# Shaping a nanobody against an L7Ae-family ribosomal protein

The starting design is a 124-residue nanobody with no reliably predicted way of sitting on its target, a ribosomal protein of the L7Ae/L30e/S12e/Gadd45 family from Bacillota. All structures and effects on binding described here come from computational prediction, not from laboratory measurement.

Target sequence: MSLEMLKTAKKIVGVKQVTKAVEKDLVQVVYIAQDAEQRLIEPLRTLCIRKKTAIEMTLTMTELGKTCGIEVGAAAVAALK

Starting nanobody: QVQLVESGGGLVQPGGSLRLSCVASGFTFSSNGNGAMGWFRQAPGKEREGLSLIFLRSGGSTSYSDSVKGRFTISRDNAKNTVYLQMNSLKPEDTAVYYCVANLLERGIFPEYWGQGTQVTVSS

The predicted pose of the binder on its target:
């Protein structure tokens, strides 16, 4: 999903909140920033693999932050079902 | 290969309605449940604006930008491989070229396909 399409989608921001949504099967796809700290995102990545939730890793923290209207970056964003 | 063909644009008076159609070929909605389709528009001298999104999964959710929420409705017909945009209460500010867009989510790749666009003109 491109940056522009993600701006329109219903979204959750943040590794903790995304993790909770994935556990509840609420997530269509998880975006993990390609430049995020690996130790921060590793548990989420493992969860997504176990739950068979799609992962996209082609966007940076800055790009993900822009989809949510924030100037700071985001390490993870989830597009909701 | 993948092609998106928009239709249904034209000239309409303020307050009027139009229904845009986007016929997709080269893939089927039913076999691309991780994918999404949407509508964008671009007015002369303005940035491209995302309007609406529909996920292709069974029961896939829809979403809308604030500029069109309540006036525009996205829908689809899997049998016709077609996505629609119902546009009600049209305003002169809705004048733009409208594009159909598909994102087919594949293993770590997110290709994006665009139609050629259909002109919508809202003028008294």
């Amino acid at each position: 999903m491109s940056l522009e399409m993600l701006k329109t989608a219903k979204k959750i921001v943040g590794v903790k909140q995304v993790t909770k949504a994935v556990e509840k099967d609420l997530v269509q796809v998880v975006y993990i920033a390609q430049d995020a700290e690996q130790r921060l995102i590793e548990p989420l990545r493992t969860l997504c693999i176990r739950k068979k939730t799609a992962i996209e890793m082609t966007l940076t923290m800055t790009e993900l932050g822009k989809t949510c209207g924030i100037e700071v970056g985001a390490a993870a964003v989830a597009a909701l079902k | 290969q993948v092609q998106l063909v928009e239709s249904g644009g034209g000239l309409v008076q303020p307050g009027g309605s139009l229904r845009l159609s986007c016929v997709a070929s080269g893939f089927t909605f039913s076999s691309n449940g991780n994918g999404a389709m949407g509508w964008f528009r671009q007015a002369p001298g303005k940035e491209r604006e995302g309007l609406s999104l529909i996920f292709l999964r069974s029961g896939g959710s829809t979403s809308y930008s604030d500029s069109v929420k309540g006036r525009f409705t996205i829908s689809r017909d899997n049998a016709k491989n077609t996505v629609y945009l119902q546009m009600n209460s049209l305003k002169p500010e809705d004048t733009a070229v409208y594009y159909c867009v598909a994102n087919l989510l594949e293993r770590g790749i997110f290709p994006e396909y665009w139609g050629q666009g259909t002109q919508v003109t809202v003028s008294s």

Residues are numbered sequentially along each chain, not by an antibody scheme. CDR1, CDR2 and CDR3 are the nanobody's variable loops. Each mutant is built on and compared with the current lead, the best design up to that point.

## The CDR1 and CDR3 loops

Ala36→Lys, in CDR1, lowers predicted affinity. A small methyl group gives way to a long, positively charged side chain, but neither version can be placed reliably on the target, so contacts cannot explain the result. Ala36 stays.

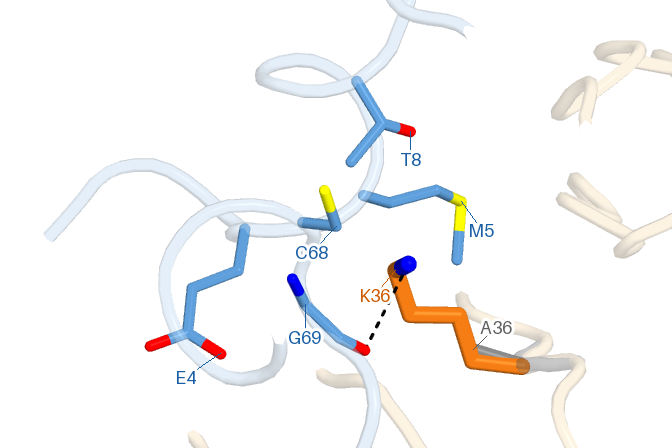
Ala36→Lys near target Glu4, Met5 and Thr8, with the old binder laid onto the new pose, the old side chain gray, the new one orange and target residues blue. Dashes in these pictures mark polar contacts in a single prediction; a bond that most other predictions lack is treated as absent in the text.

With Gly33→Asn + Asn103→Ser, predicted affinity is much higher, and this mutant becomes the current lead. A defined pose emerges. In CDR1, Asn33 makes a backbone hydrogen bond to Gln28 on a target strand, while Ser103 in CDR3 rests against the target's N-terminal methionines, Met1 and Met5. The smaller serine may leave room for those side chains, and losing glycine may steady CDR1, but neither replacement can be credited alone.

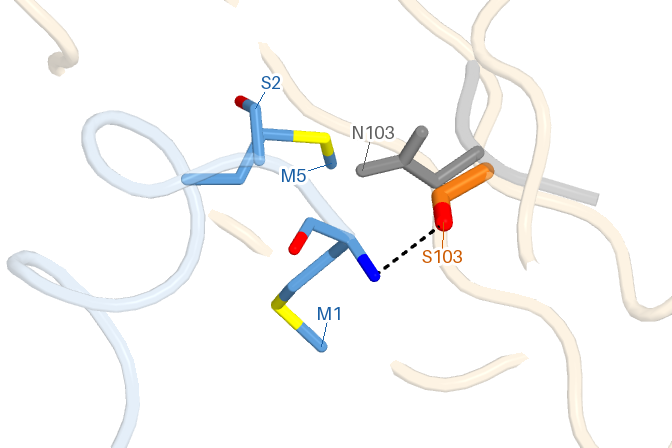
Asn103→Ser with target Met1, Ser2 and Met5.

Phe110→Ile, in CDR3, gives much lower predicted affinity. The phenylalanine lies against target Val29 and Glu56, whereas isoleucine keeps only Glu56. Binder Ser103 also loses target Met1, although binder Leu53 gains both methionines. Since both side chains are hydrophobic, the ring's reach and flat shape probably matter more than greasiness alone.

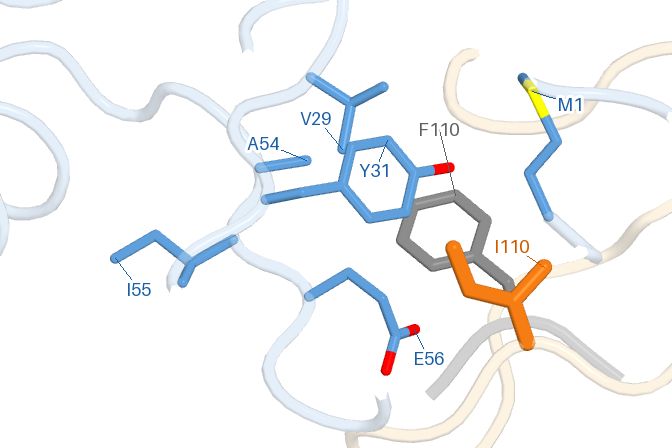
Phe110→Ile among target residues including Val29, Tyr31 and Glu56.

Predicted affinity is far lower for Gly108→Trp + Glu112→Val, both in CDR3. In the current lead, Gly108 just grazes target Ile55, while Glu112 hydrogen-bonds to the backbone and side chain of target Ser2 and leans on target Met5. The mutant has no dependable pose. Valine's side chain cannot make those bonds, and tryptophan may distort the loop, so either could be responsible.

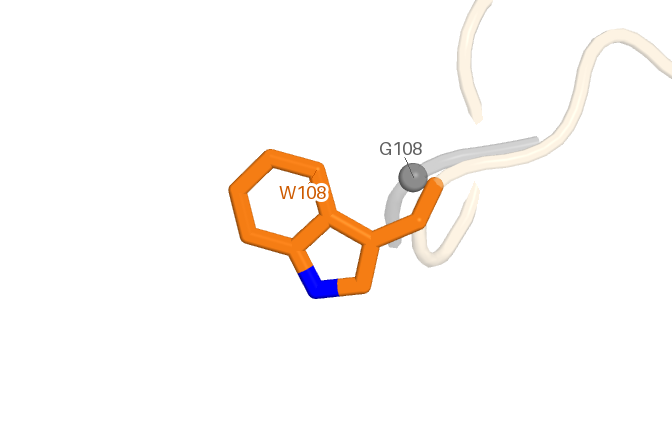
Gly108→Trp, laid onto the earlier design's pose, with no target residue close enough to draw.

The CDR1 pair Asn34→Ser + Gly38→Asn lowers predicted affinity sharply and leaves the nanobody's placement uncertain. The original contacts are faint: Asn34 brushes target Gln28 and Ala54, and Gly38 brushes target Met5. They hardly account for so large a loss, which may instead reflect a change in loop shape or crowding where glycine had no side chain.

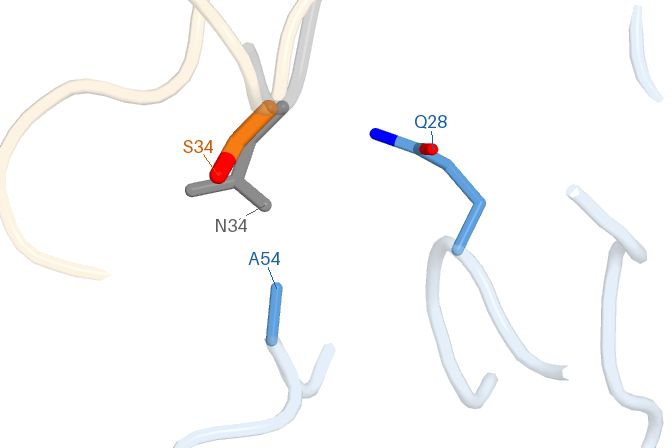
Asn34→Ser with target Gln28 and Ala54.

## The CDR2 face and the CDR3 rim

For Ser61→Tyr + Leu105→Tyr, predicted affinity is much lower. Ser61 in CDR2 hydrogen-bonds to the backbone of Leu80 and Lys81 at the target's C-terminus, and Leu105 in CDR3 only skims target Ala54. With the tyrosines, no clear pose remains. Tyrosine carries its hydroxyl much farther from the backbone than serine does, which plausibly spoils the bonding at position 61, though the effect of position 105 cannot be separated out.

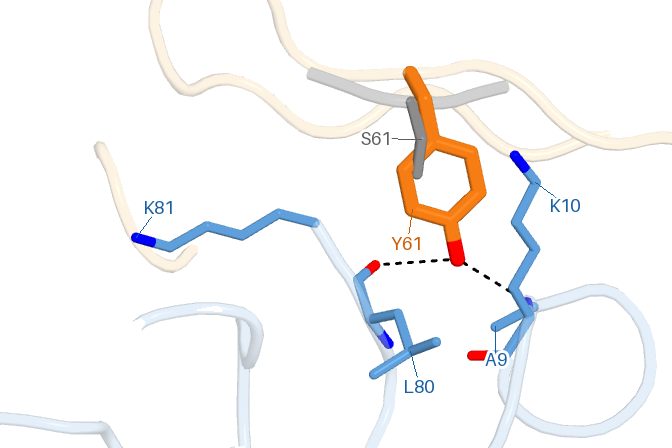
Ser61→Tyr with target Ala9, Lys10, Leu80 and Lys81.

Leu53→Phe, in CDR2, leaves predicted affinity about the same. Leucine touches target Ala9, while the larger ring meets target Met1, Glu4 and Met5 instead. Neighbors adjust: binder Asn34 and Ala36 gain contacts, but binder Phe55 loses target Met1 and binder Ser61 loses its bond to target Lys81. The gains and losses appear to cancel, and Leu53 is retained.

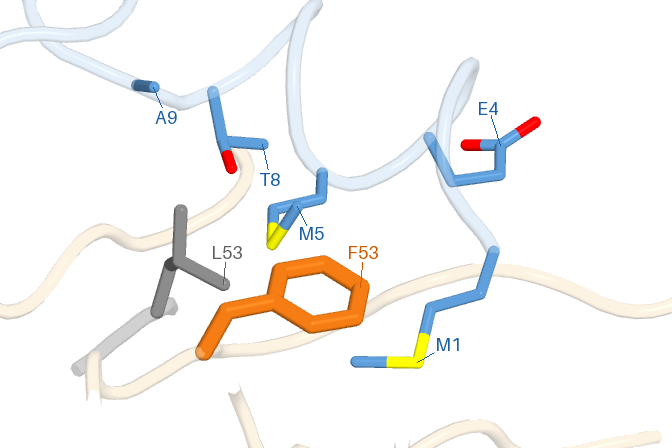
Leu53→Phe with target Met1, Glu4, Met5, Thr8 and Ala9.

Ile109→Arg, in CDR3, yields higher predicted affinity and joins Asn33 and Ser103 in the current lead. Isoleucine has no consistent contact with the target, and arginine only just reaches target Thr58. Elsewhere, binder Leu53 picks up target Met1. A charged, flexible side chain may suit this peripheral position better than a hydrophobic one, but the contacts explain little of the gain.

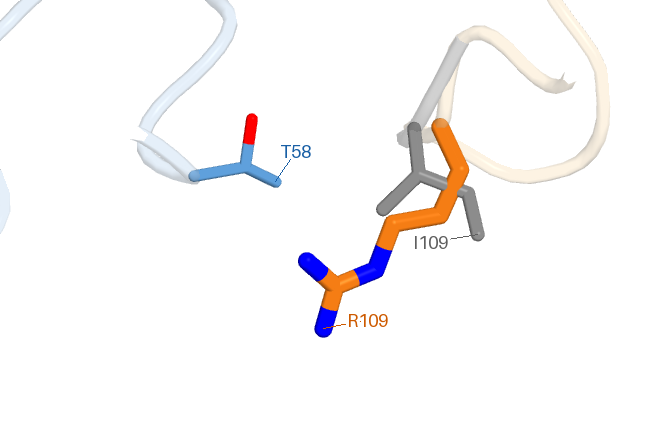
Ile109→Arg with target Thr58.

Predicted affinity is lower with Phe55→Leu in CDR2. The ring spans target Met1, Gln28 and Ala79, whereas leucine keeps Gln28 and trades the others for Lys81. Hydrogen bonds also disappear between binder Ser61 and target Leu80, and between binder Thr62 and target Lys10. Phenylalanine seems to bridge the two ends of the target chain in a way that keeps its own neighbors aligned.

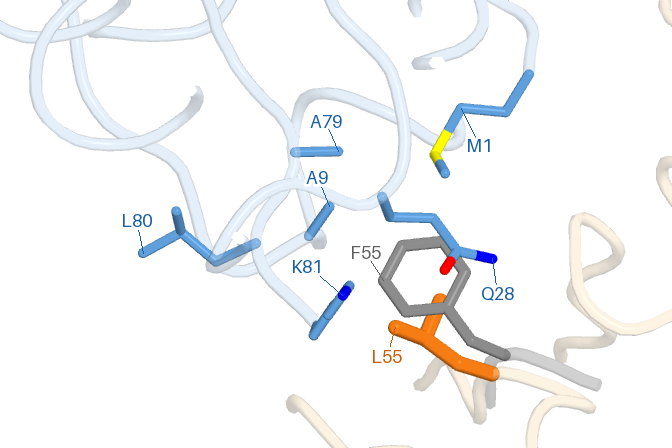
Phe55→Leu among target residues including Met1, Gln28, Ala79 and Lys81.

## Around target Gln28 and the N-terminus

Asn33→Pro, in CDR1, makes no appreciable difference to predicted affinity. Proline preserves the backbone hydrogen bond to target Gln28, and binder Asn34 gains a backbone bond to the same residue. A main-chain contact can survive a very different side chain, and the asparagine amide appears dispensable here. The current lead keeps Asn33.

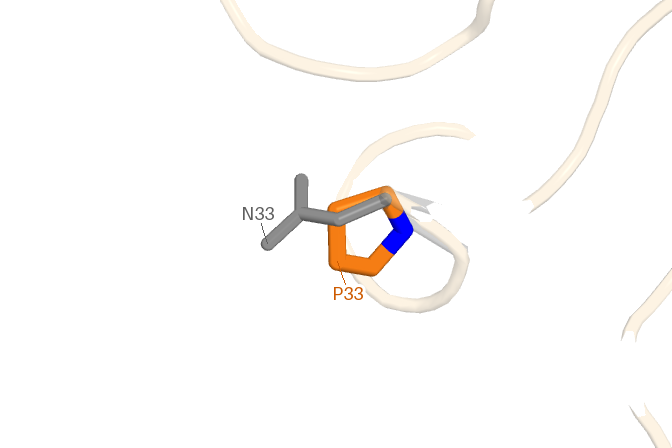
Asn33→Pro, with no target residue near enough to be shown.

Asn33→Pro + Glu112→Asp brings predicted affinity far lower. Position 33 still bonds to target Gln28. Asp112 holds the side chain of target Ser2 but loses its backbone, along with target Met5. Farther away, binder Thr62 and Ser63 lose their hydrogen bonds to target Lys10 and Thr8. Because proline alone is neutral, aspartate is the likely cause: it has glutamate's charge but is one methylene shorter.

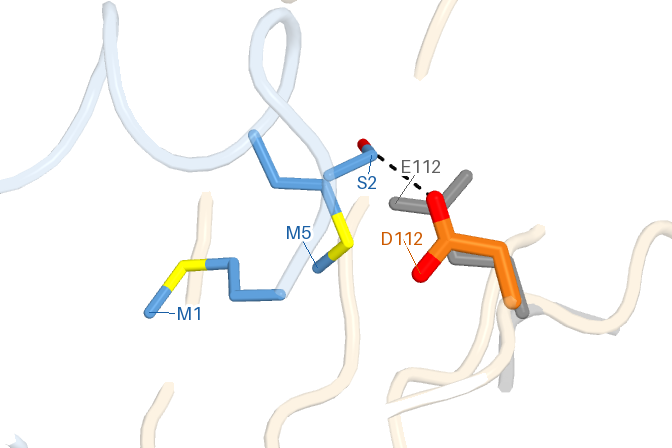
Glu112→Asp with target Met1, Ser2 and Met5.

When Phe110→Ile is made in the lead that carries Arg109, predicted affinity is again much lower. Isoleucine touches target Met1 and Glu56 but misses Val29, and binder Val101 parts from target Met5. A new hydrogen bond from binder Ser103 to the backbone of target Met1 does not make up the difference. Losing Val29 in both backgrounds strengthens the inference that the ring's reach matters.

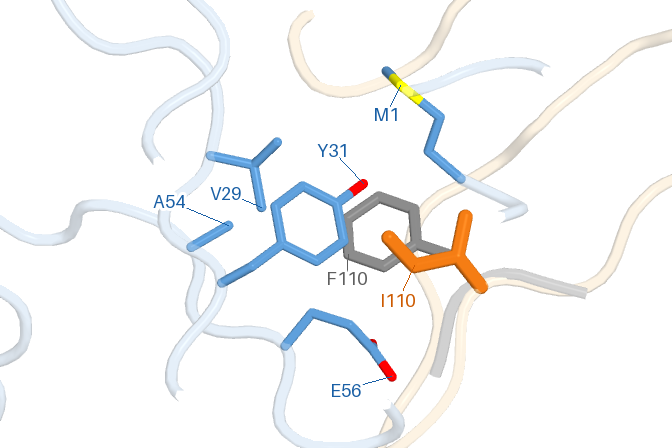
Phe110→Ile with target Met1, Val29, Tyr31, Ala54 and Glu56.

The mutant Arg57→Leu + Ser103→Phe has far lower predicted affinity and no trustworthy placement. In the current lead, Arg57 of CDR2 hydrogen-bonds to target Gln28 and lies along target Lys81, despite their shared positive charge. Leucine would remove that repulsion, but also the hydrogen bond. Phenylalanine, meanwhile, may be too bulky where Ser103 meets the target methionines. Either replacement could do the damage.

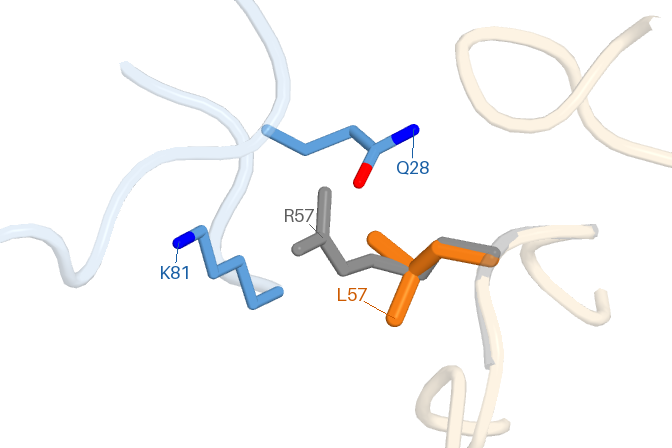
Arg57→Leu, laid onto the earlier design's pose, with target Gln28 and Lys81.

## Loop edges and the central contacts

After Ser58→Pro in CDR2, predicted affinity is essentially unchanged. Neither residue makes a lasting contact with the target, and the loop apparently accommodates proline's restricted backbone, even next to binder Arg57. The replacement is not carried forward.

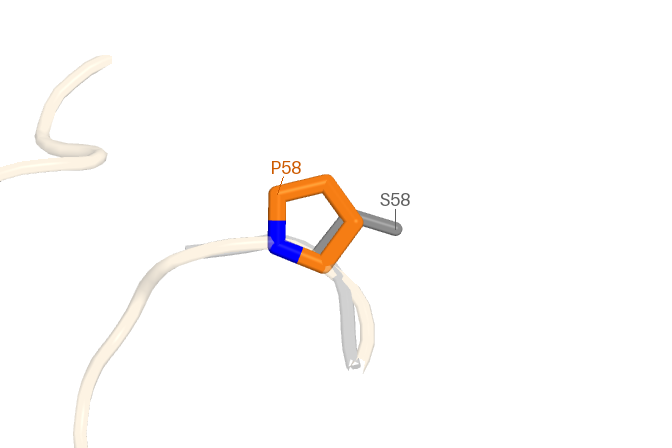
Ser58→Pro, with no target residue within drawing distance.

Phe29→Ile + Glu112→Asp results in much lower predicted affinity. Binder position 29, in CDR1, has no regular target contact in either form. This time Asp112 keeps the hydrogen bonds to target Ser2, and binder Arg48 even gains a salt bridge to target Glu4. However, Asp112 again misses target Met5, and binder Leu53 loses target Met1. The recurring loss suggests that glutamate's longer carbon chain matters, although an indirect effect of Ile29 remains possible.

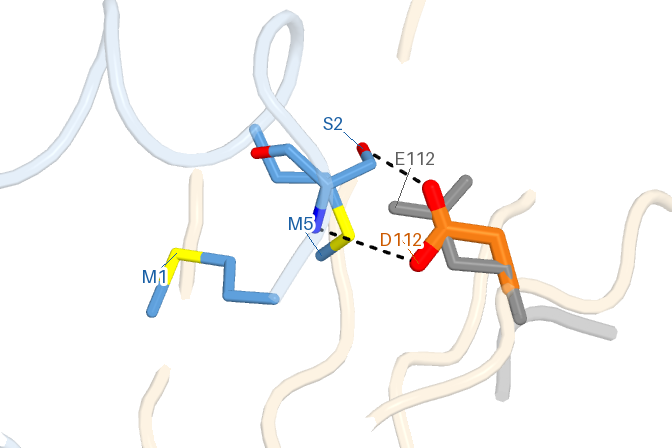
Glu112→Asp beside target Met1, Ser2 and Met5.

Predicted affinity is lower for Asn33→Asp + Phe55→Trp. Asp33 retains the backbone bond to target Gln28. Trp55 keeps phenylalanine's contacts, adds target Lys81 and hydrogen-bonds to the backbone of target Leu80. Yet binder Ser61 loses its own bond to Leu80, and binder Leu53 leaves target Ala9. The larger ring may gain contacts at its neighbors' expense, though the new negative charge at position 33 could also contribute.

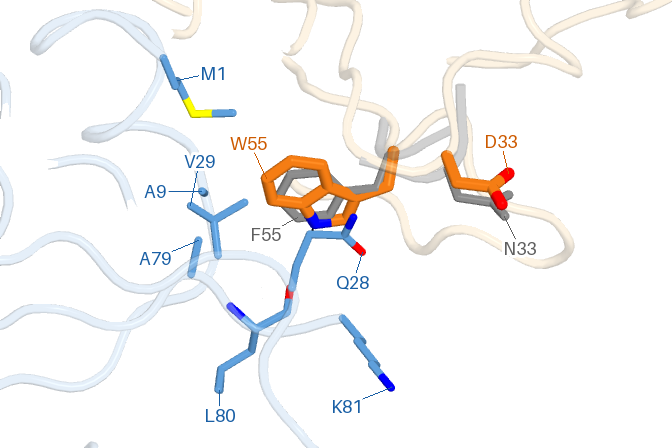
Asn33→Asp + Phe55→Trp with target residues including Met1, Gln28, Ala79, Leu80 and Lys81.

In CDR3, Ser103→Asp + Arg109→Val lowers predicted affinity greatly, and the pose is no longer well defined. Aspartate puts a charge where serine sits against the hydrophobic target Met1 and Met5, which is probably costly. Valine removes the arginine that lightly touches target Thr58 and was favorable by itself, so the loss may be shared.

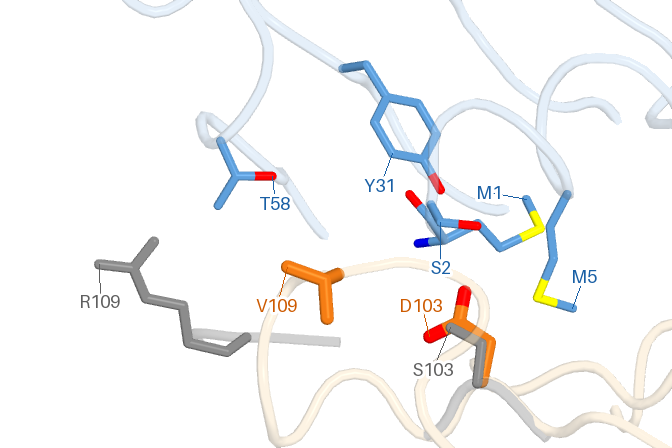
Ser103→Asp + Arg109→Val, laid onto the earlier design's pose, with target Met1, Ser2, Met5, Tyr31 and Thr58.

With Phe110→Thr, predicted affinity is far lower. Threonine contacts target Met1 and Glu56 and forms hydrogen bonds to Glu56 and the Met1 backbone. Like isoleucine, however, it loses target Val29, and binder Val101 again separates from target Met5. Polar groups give up bonds to water when they bond to a partner, so the new interactions may return too little to replace the ring.

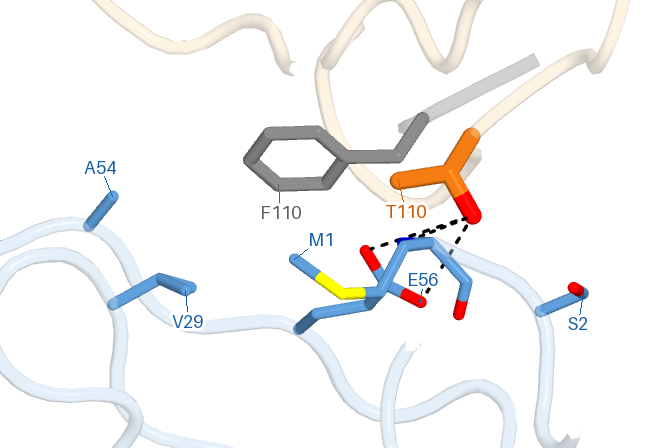
Phe110→Thr with target Met1, Ser2, Val29, Ala54 and Glu56.

Gly35→Ala + Arg109→Ile gives lower predicted affinity. In CDR1, alanine loses glycine's glancing contact with target Gln28, while in CDR3 isoleucine grazes target Glu56 as well as Thr58. Binder Phe110 gains target Ala54, and binder Ser63 no longer nestles against target Thr8. Undoing the favorable arginine could be enough to explain the result, so alanine's own effect is unclear.

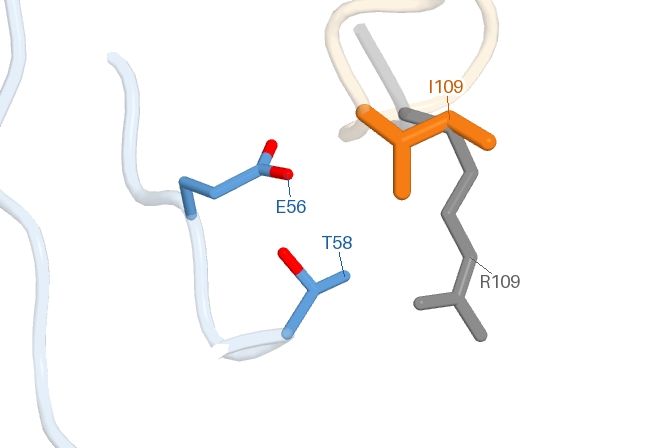
Arg109→Ile with target Glu56 and Thr58.

## The whole interface

The best design overall carries Gly33→Asn + Asn103→Ser + Ile109→Arg. Its predicted affinity is much higher than that of the starting design, and its interface is modelled with moderate confidence.

Final nanobody: QVQLVESGGGLVQPGGSLRLSCVASGFTFSSNNNGAMGWFRQAPGKEREGLSLIFLRSGGSTSYSDSVKGRFTISRDNAKNTVYLQMNSLKPEDTAVYYCVASLLERGRFPEYWGQGTQVTVSS

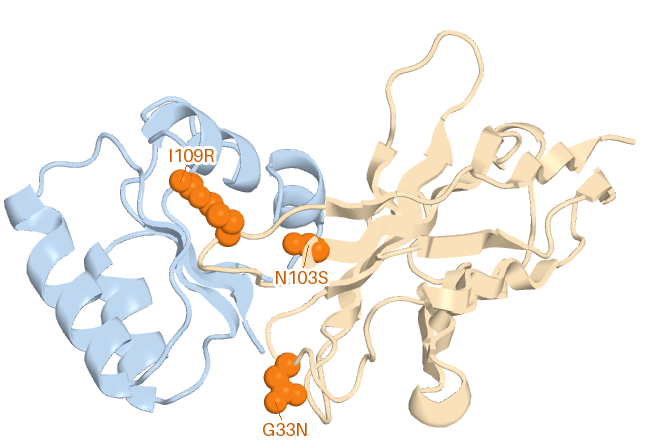
The final complex, with the target pale blue, the binder pale orange and the side chains that differ from the start as orange spheres.

The predictions favor a binder that fits closely around target Met1 and Met5, here through Phe40, Leu53, Phe55, Val101, Ser103 and Glu112. A small, uncharged residue appears to suit binder position 103, although it is only ever changed alongside another. Position 112 favors glutamate, which is long enough to bond to target Ser2 while lying against Met5. Position 110 favors phenylalanine, the only residue tried there that reaches target Val29.

Toward target Gln28 and the C-terminus, the favored arrangement has phenylalanine at binder position 55, with hydrogen bonds from Arg57, Ser61 and the backbone of residue 33. Binder Thr62 and Ser63 hold the target stretch from Thr8 to Lys10. At the rim, arginine is preferred to isoleucine at binder position 109. Proline at 33 or 58 and phenylalanine at 53 are tolerated without predicted benefit.

The predictions argue against shrinking binder Phe55 or Phe110 and against shortening Glu112. Less certainly, they disfavor bulk at position 61 and bulk or charge at 103. Above all, they favor preserving the existing fit, since new hydrogen bonds and salt bridges repeatedly fail to compensate when it is disturbed.